Reshaping a nanobody interface with a Streptomyces protein

The starting design is a 116-residue nanobody that sits across a proline-rich loop and a neighboring helix of its target, a nuclear transport factor 2 family protein from Streptomyces. All structures here are predicted, and every outcome is calculated from the modelled interface rather than measured.

Target sequence: MARIPIPPFRSHGRGRSPCDSPVTVGPLLRPGATAHLNPETLADHAAIKDVTAAYGHYYDSGDFDGLRELFTEDVRYEFVPETPPFPGRVEGRENVMRALVEQWRHNRHTLGAHQRHVTTNIVVLRQRDSTAETRSLLTATLAYEDGRHEVRRTGGYADILRKEDGCWRFARRQLRFAGLLTPGVPLTLE

Starting nanobody: EVQLVESGGGLVQAGGSLRLSCAASGSLFNVWVMGWYRQAPGKQRVVVASIFVDGFALYSNSVKGRFTISRDNAKNTVYLQMNSLKPEDTAVYYCWLLGYGGRQYWGQGTQVTVSS

Structure prediction before any mutation:
Amino acid sequence: MARIPIPPFRSHGRGRSPCDSPVTVGPLLRPGATAHLNPETLADHAAIKDVTAAYGHYYDSGDFDGLRELFTEDVRYEFVPETPPFPGRVEGRENVMRALVEQWRHNRHTLGAHQRHVTTNIVVLRQRDSTAETRSLLTATLAYEDGRHEVRRTGGYADILRKEDGCWRFARRQLRFAGLLTPGVPLTLE
Amino acid sequence: EVQLVESGGGLVQAGGSLRLSCAASGSLFNVWVMGWYRQAPGKQRVVVASIFVDGFALYSNSVKGRFTISRDNAKNTVYLQMNSLKPEDTAVYYCWLLGYGGRQYWGQGTQVTVSS
Repeated sequence: MARIPIPPFRSHGRGRSPCDSPVTVGPLLRPGATAHLNPETLADHAAIKDVTAAYGHYYDSGDFDGLRELFTEDVRYEFVPETPPFPGRVEGRENVMRALVEQWRHNRHTLGAHQRHVTTNIVVLRQRDSTAETRSLLTATLAYEDGRHEVRRTGGYADILRKEDGCWRFARRQLRFAGLLTPGVPLTLE
Repeated sequence: EVQLVESGGGLVQAGGSLRLSCAASGSLFNVWVMGWYRQAPGKQRVVVASIFVDGFALYSNSVKGRFTISRDNAKNTVYLQMNSLKPEDTAVYYCWLLGYGGRQYWGQGTQVTVSS
């Protein structure tokens, strides 16, 4: 069953850590307001934005040790719409890492291309002591060995982050593709 | 020209099992991902399971623990072992292949019907 660590989510199951974080992510932050920022929350605010941006740096360079550390063990990664070869939801850090590494290898070794995640317009919508919610935009580009560059796709991320042992990590990442919602796959005629 | 041939569909009682297979014919080389989609009446086609060349597999949540995907790379054949079938598994199941060049190939589909 899918876990939802935001307000529609319920407390997690039995047998987990006695310090399981609450599912609420805090009040909506007004862009530009400072009423909810103090020295402690400001540091967290900055770290949350760094993690959101760091994903592309680690993924694109093939630093999978760094990339792995950006995810909670129970991370849920969702694709909207469902994007072959992946189901619409991949659960667990090991499965997510394997899926991302397979896609990276395909881009580099089959397409002969270096993908770059240009993540922009990062906004922290909600923040509490140990949970946060962000939105960002994505422009994914490909750079080929022959000097060609192209925009591969555009979209955005909706993220829930959780703080664990002093480190902010993605607990849920939803990738949405803007303007590229493909109708169902074509049926083979008989 | 590449053709995909599914087999193994049919009618089965709830709790039963079926094994689907799909073989690719033609000049297909180096298939990166093999998989199965299904389309229930009135619904969109969705991923059931995918398996990469090295055996790494991903499953939709609705079939985890009940279905097992496997592949034979030498024969360009993918299999789906479906156990503990439920009426909600009733659908047309489509074989699907993704080549390293990004080209997708689809089978004609095989009906699976699970009666209560």

Residues are numbered sequentially along each chain, not by an antibody scheme. The binder's Val33, Tyr37, Val47, Phe52, Leu58, Trp96 and Leu98 surround the target loop from Glu82 to Pro87, and its Ser50 hydrogen-bonds to the backbone of target Pro85. The binder's Trp32, Asp54, Phe56 and Tyr100 line the target helix between Asn95 and Thr110, while its Asn61 hydrogen-bonds to Glu91 on a target strand. Each candidate carries one or two changes to the binder and is compared with the parent, the best design so far.

The first candidate combines V33I in CDR1 with F52M in CDR2. Val33 rests on target Pro85, and Phe52 touches target Pro85, Phe86 and Glu102. The calculation strongly disfavors the pair, and the binder cannot be placed reliably. A flexible methionine may be a poor substitute for a flat ring, or isoleucine may crowd the proline.

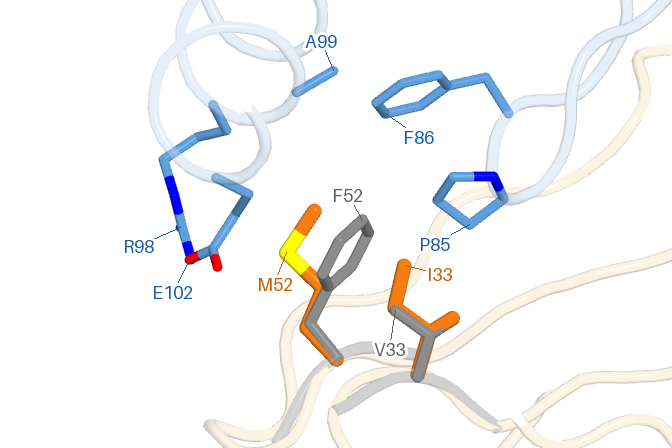
V33I and F52M laid onto the parent's pose near target Pro85, Phe86 and Glu102, with old side chains gray, new ones orange and target residues blue. Each close-up shows one of several predicted models, with close polar atoms joined by dashes; the text follows the consensus of the predictions, so the two can differ.

Next come S50I and F52K, replacing the serine that bonds to the target's Pro85 backbone and the ring beside target Phe86. Computed binding goes down sharply, with no dependable arrangement of the complex. Isoleucine has no hydroxyl for the hydrogen bond, and lysine brings charge to a largely nonpolar site; either could be responsible.

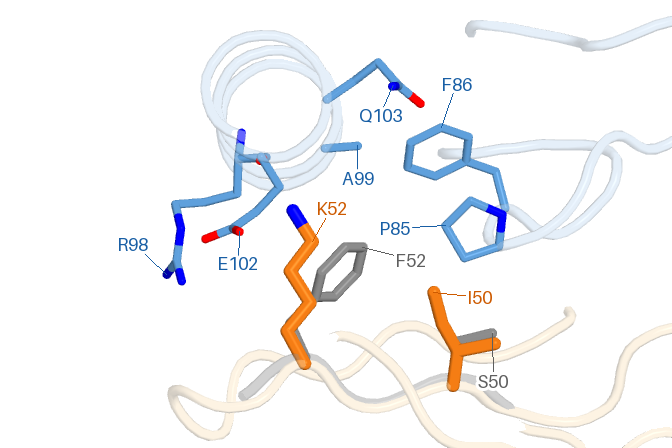
S50I and F52K laid onto the parent's pose, with target Pro85, Phe86 and Glu102 among the residues drawn.

F52H and F56L alter two CDR2 rings together. Phe52 bridges the target's loop and helix, while Phe56 lies against helix residues Asn95, Arg98 and Ala99. This candidate is far inferior by the score, and its position is uncertain. Histidine is smaller and more polar, and leucine lacks a flat face, so both may cover the target less well.

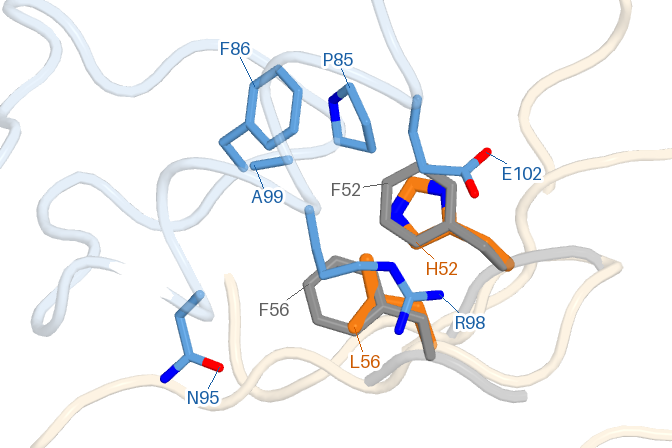
F52H and F56L laid onto the parent's pose near target Pro85, Phe86, Asn95, Arg98 and Ala99.

F56Y, made alone, adds a hydroxyl to the ring lying on target Asn95, Arg98 and Ala99. It is predicted to impair binding severely, and no trustworthy complex emerges. The tip of the ring may have no room for an extra atom, or no partner for a polar one.

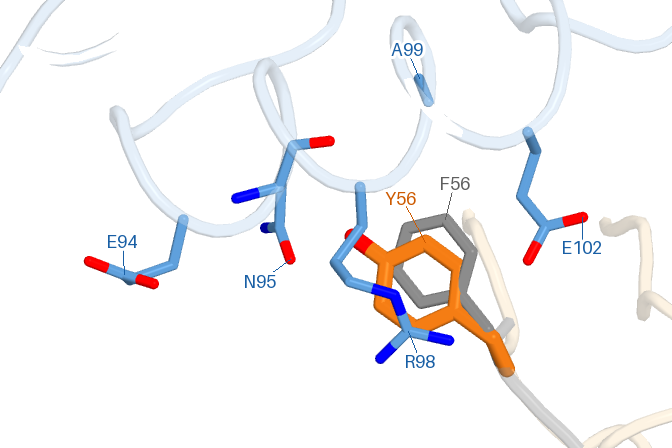
F56Y laid onto the parent's pose beside target Glu94, Asn95, Arg98, Ala99 and Glu102.

F56H changes the same helix-facing ring, together with G101K at a CDR3 glycine that grazes target Thr110. The pair is expected to hurt greatly, and the binder again has no well-defined placement. A preference for a nonpolar ring at position 56 would fit, although the lysine could also contribute.

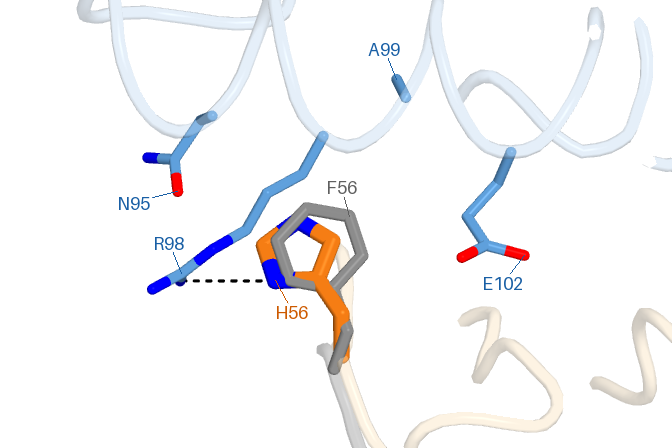
F56H beside target Asn95, Arg98, Ala99 and Glu102.

Y100N shortens a CDR3 residue that leans on target Thr110 and makes a backbone hydrogen bond with target His106. The calculation strongly favors this candidate, which becomes the parent. Asn100 has no lasting contact with the target, but the binder's Trp32 now reaches target Pro85. Removing the bulky tyrosine may let the nanobody settle better against the loop, though the contacts do not fully explain so large a gain.

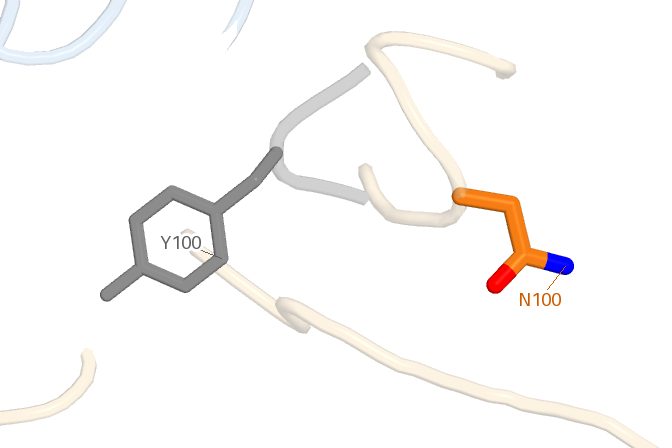
Y100N, with the earlier binder laid onto the new pose and no target residue near enough to draw.

L58V trims a CDR2 leucine that, in this parent, touches target Phe86, Pro87 and Val90. Computed binding falls steeply, and the model gives no reliable docking. Valine is also hydrophobic, but is probably too short to fill the space between the target's loop and strand.

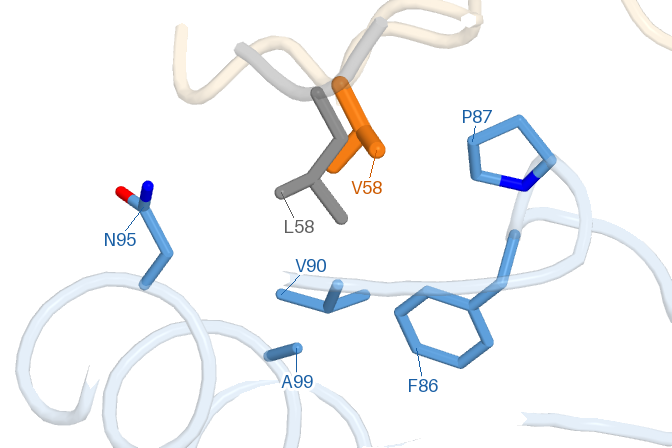
L58V among target Phe86, Pro87, Val90, Asn95 and Ala99.

D54T removes a CDR2 charge that forms a salt bridge with target Arg98 but also lies close to the negative Glu102. The change is predicted to improve binding and is carried forward. Thr54 hydrogen-bonds to Glu102, and the binder's Phe56 regains contact with target Ala99. Exchanging repulsion for a hydrogen bond seems to be worth more than the lost salt bridge.

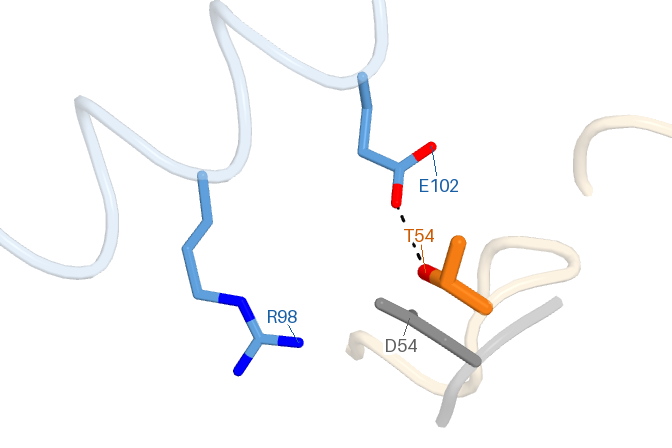
D54T beside target Arg98 and Glu102.

F56Y is now made in the parent carrying Asn100 and Thr54, where Phe56 still covers target Asn95, Arg98 and Ala99. The candidate is far inferior by the score and cannot be positioned with any certainty. The same result in two backgrounds suggests that the site itself tolerates the hydroxyl poorly.

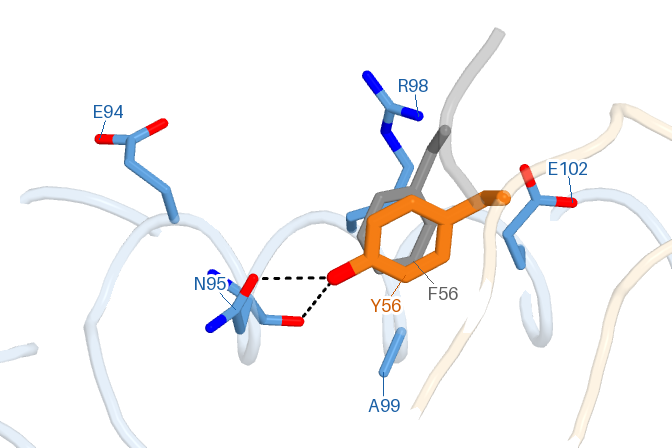
F56Y beside target Glu94, Asn95, Arg98, Ala99 and Glu102.

L98I and Q104L change two CDR3 residues, neither of which touches the target consistently in this parent. Computed binding goes up, and both changes enter the parent. Ile98 meets target Pro84 and Pro85, Leu104 meets Pro84, and the binder's Val47 gains contact with target Phe86. The binder's Tyr37 loses Pro84, and its Ser50 no longer nestles against Pro85. Proline rings offer nonpolar surface that aliphatic side chains can cover, which likely explains the gain, but neither change can be credited separately.

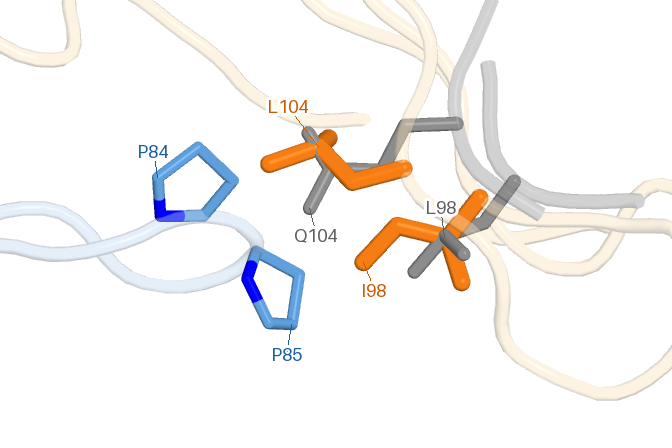
L98I and Q104L beside target Pro84 and Pro85.

A57K in CDR2 and G99S in CDR3 also replace residues without regular target contact. Computed binding stays about level, so the parent is retained. Lys57 remains clear of the target, and Ser99 brushes target His106. The binder's Thr54 and Asn100 gain hydrogen bonds to target Arg98 and His106 respectively, and its Phe56 reaches Glu102, but its Trp32 loses Pro85 and Glu102. These gains and losses appear to cancel.

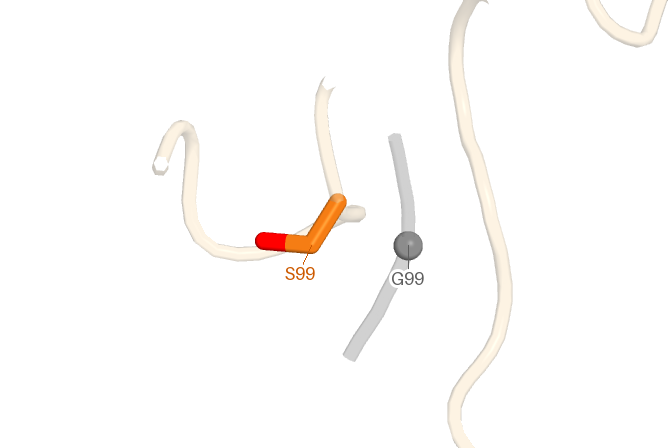
G99S, with no target residue near enough to draw.

N30G removes a CDR1 side chain that rests on target Thr110. The score is essentially unchanged, and the change is not kept. Gly30 does not hold that contact, and the binder's Ile98 slips from target Pro84. The contact with Thr110, at the edge of the interface, probably contributes little.

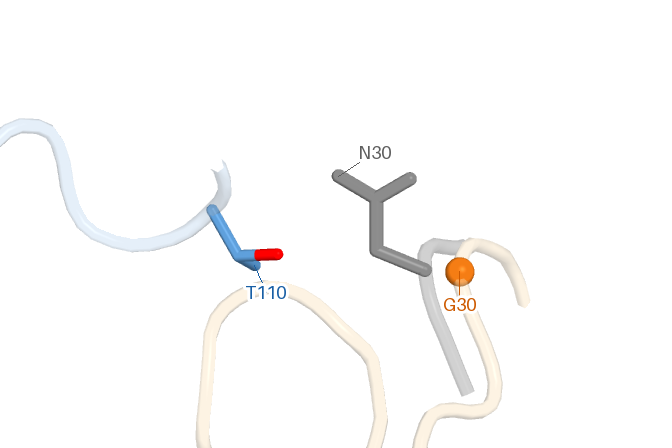
N30G beside target Thr110.

G99S is then made alone, at the CDR3 glycine that stands clear of the target. It is expected neither to help nor to hurt, and the parent stands. Ser99 skims target His106, the binder's Asn100 engages His106 and Thr110, and its Phe56 reaches Glu102, while its Trp32 gives up Pro85 and Glu102. The serine thus seems sufficient to redistribute contacts without a net benefit.

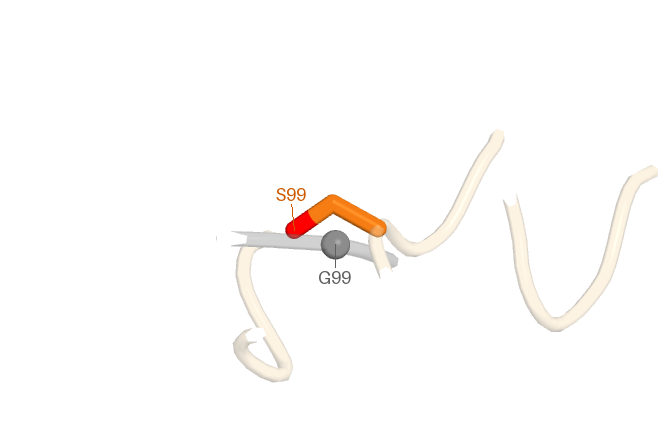
G99S, shown with no target residue in range.

L58F puts an aromatic ring in place of the leucine touching target Phe86, Pro87 and Val90. The calculation disfavors it heavily. Phe58 keeps those contacts and extends to target Asn95 and Ala99, but the binder's Phe56 loses Ala99 and its Trp32 loses a hydrogen bond to Glu102. The larger ring probably displaces its neighbors. Together with L58V, this suggests a site closely matched to leucine's size and shape.

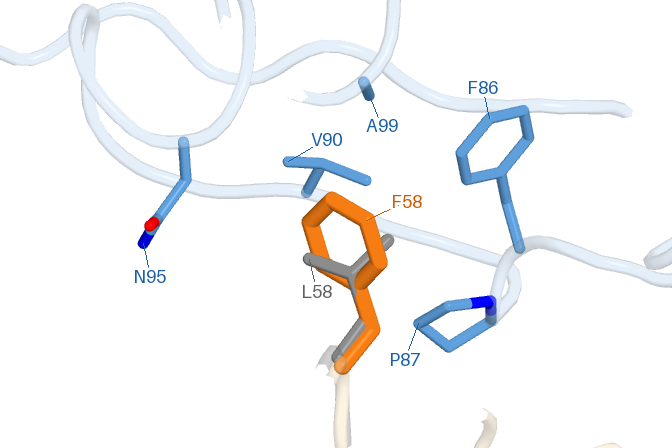
L58F among target Phe86, Pro87, Val90, Asn95 and Ala99.

F29S in CDR1 is paired with G99S; neither original residue has a persistent target contact. The calculation shows no real preference, and neither change is adopted. Ser29 stays off the target, while Ser99 lightly meets target His106. Once more the binder's Asn100 gains His106 and Thr110 as its Trp32 loses Pro85 and Glu102, so position 29 appears to add little to the serine's effect.

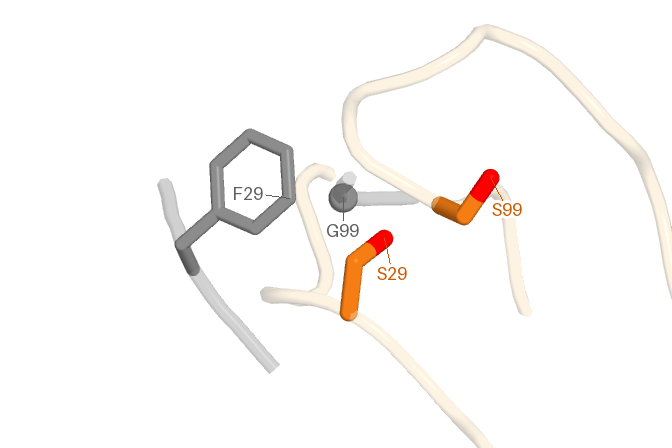
F29S and G99S, with no target residue near enough to draw.

V53N makes a CDR2 residue polar at a position that does not regularly meet the target. Computed binding hardly moves, and the parent remains. Asn53 finds no stable partner either, which likely explains why this position is tolerant despite lying between two contact residues.

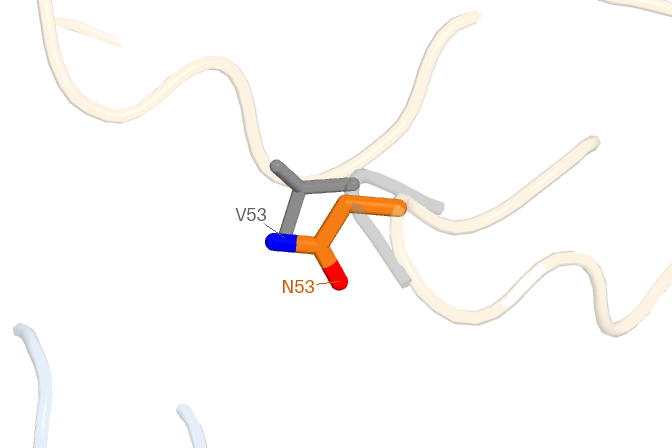
V53N, shown with no target residue in range.

N30G and G99S together replace the asparagine on target Thr110 and the noncontacting CDR3 glycine. The candidate scores on a par with the parent and is set aside. Gly30 leaves Thr110, and Ser99 grazes target His106. The binder's Thr54, Phe56 and Asn100 gain helix contacts, while its Trp32 again loses Pro85 and Glu102. As with each change alone, the rearrangement seems to bring no net advantage.

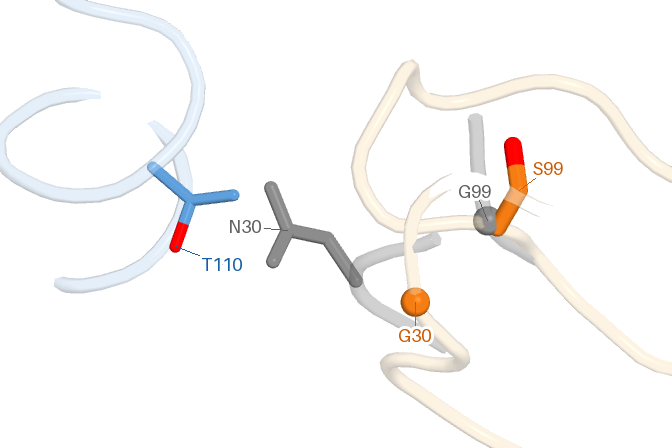
N30G and G99S, with target Thr110 drawn.

A57K alone puts a long, positive side chain in place of an alanine that lacks sustained target contact. It is predicted to leave binding much the same and is not retained. Lys57 makes no lasting contact, so its charge probably matters little. The binder's Trp32 loses its hydrogen bond to target Glu102 and its Ile98 loses Pro84, at no evident cost.

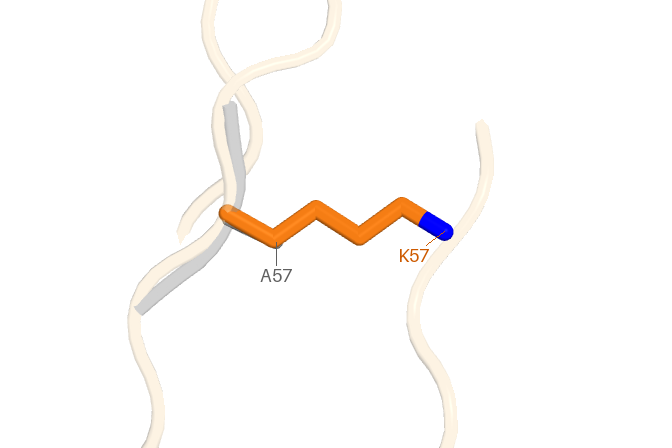
A57K, with no target residue near enough to draw.

The best design overall carries Y100N, D54T, L98I and Q104L. It is far superior to the starting design by the score, and its interface is predicted with confidence.

Final nanobody: EVQLVESGGGLVQAGGSLRLSCAASGSLFNVWVMGWYRQAPGKQRVVVASIFVTGFALYSNSVKGRFTISRDNAKNTVYLQMNSLKPEDTAVYYCWLIGNGGRLYWGQGTQVTVSS

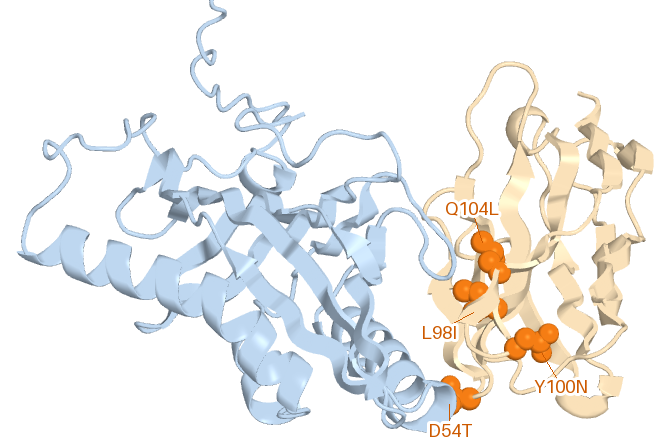
The whole final complex, with the target pale blue, the binder pale orange and side chains that differ from the start shown as orange spheres.

The predictions favor a binder that wraps the target's Pro84 to Pro87 segment in nonpolar side chains. In the final design these include Trp32, Val33, Val47, Phe52, Trp96, Ile98 and Leu104, with Leu58 filling the space beside target Phe86, Pro87 and Val90. Hydrogen bonds from the binder's Ser50, Val47 backbone and Asn61 hold target Pro85, Glu82 and Glu91 respectively. Along the target helix, the calculation prefers phenylalanine at binder position 56 over tyrosine, a neutral hydrogen-bonding threonine at 54 opposite Glu102, and the smaller asparagine at 100.

The predictions argue against shrinking or enlarging the binder's Leu58, making its Phe56 more polar, or placing a negative charge near target Glu102. Phe52 also looks worth preserving, although it is only ever replaced alongside another change. Binder positions 29, 30, 53, 57 and 99 tolerate the substitutions tried but offer no computed gain. What the predictions reward is a close fit around the proline-rich loop and compatible chemistry along the helix, more than simply adding contacts.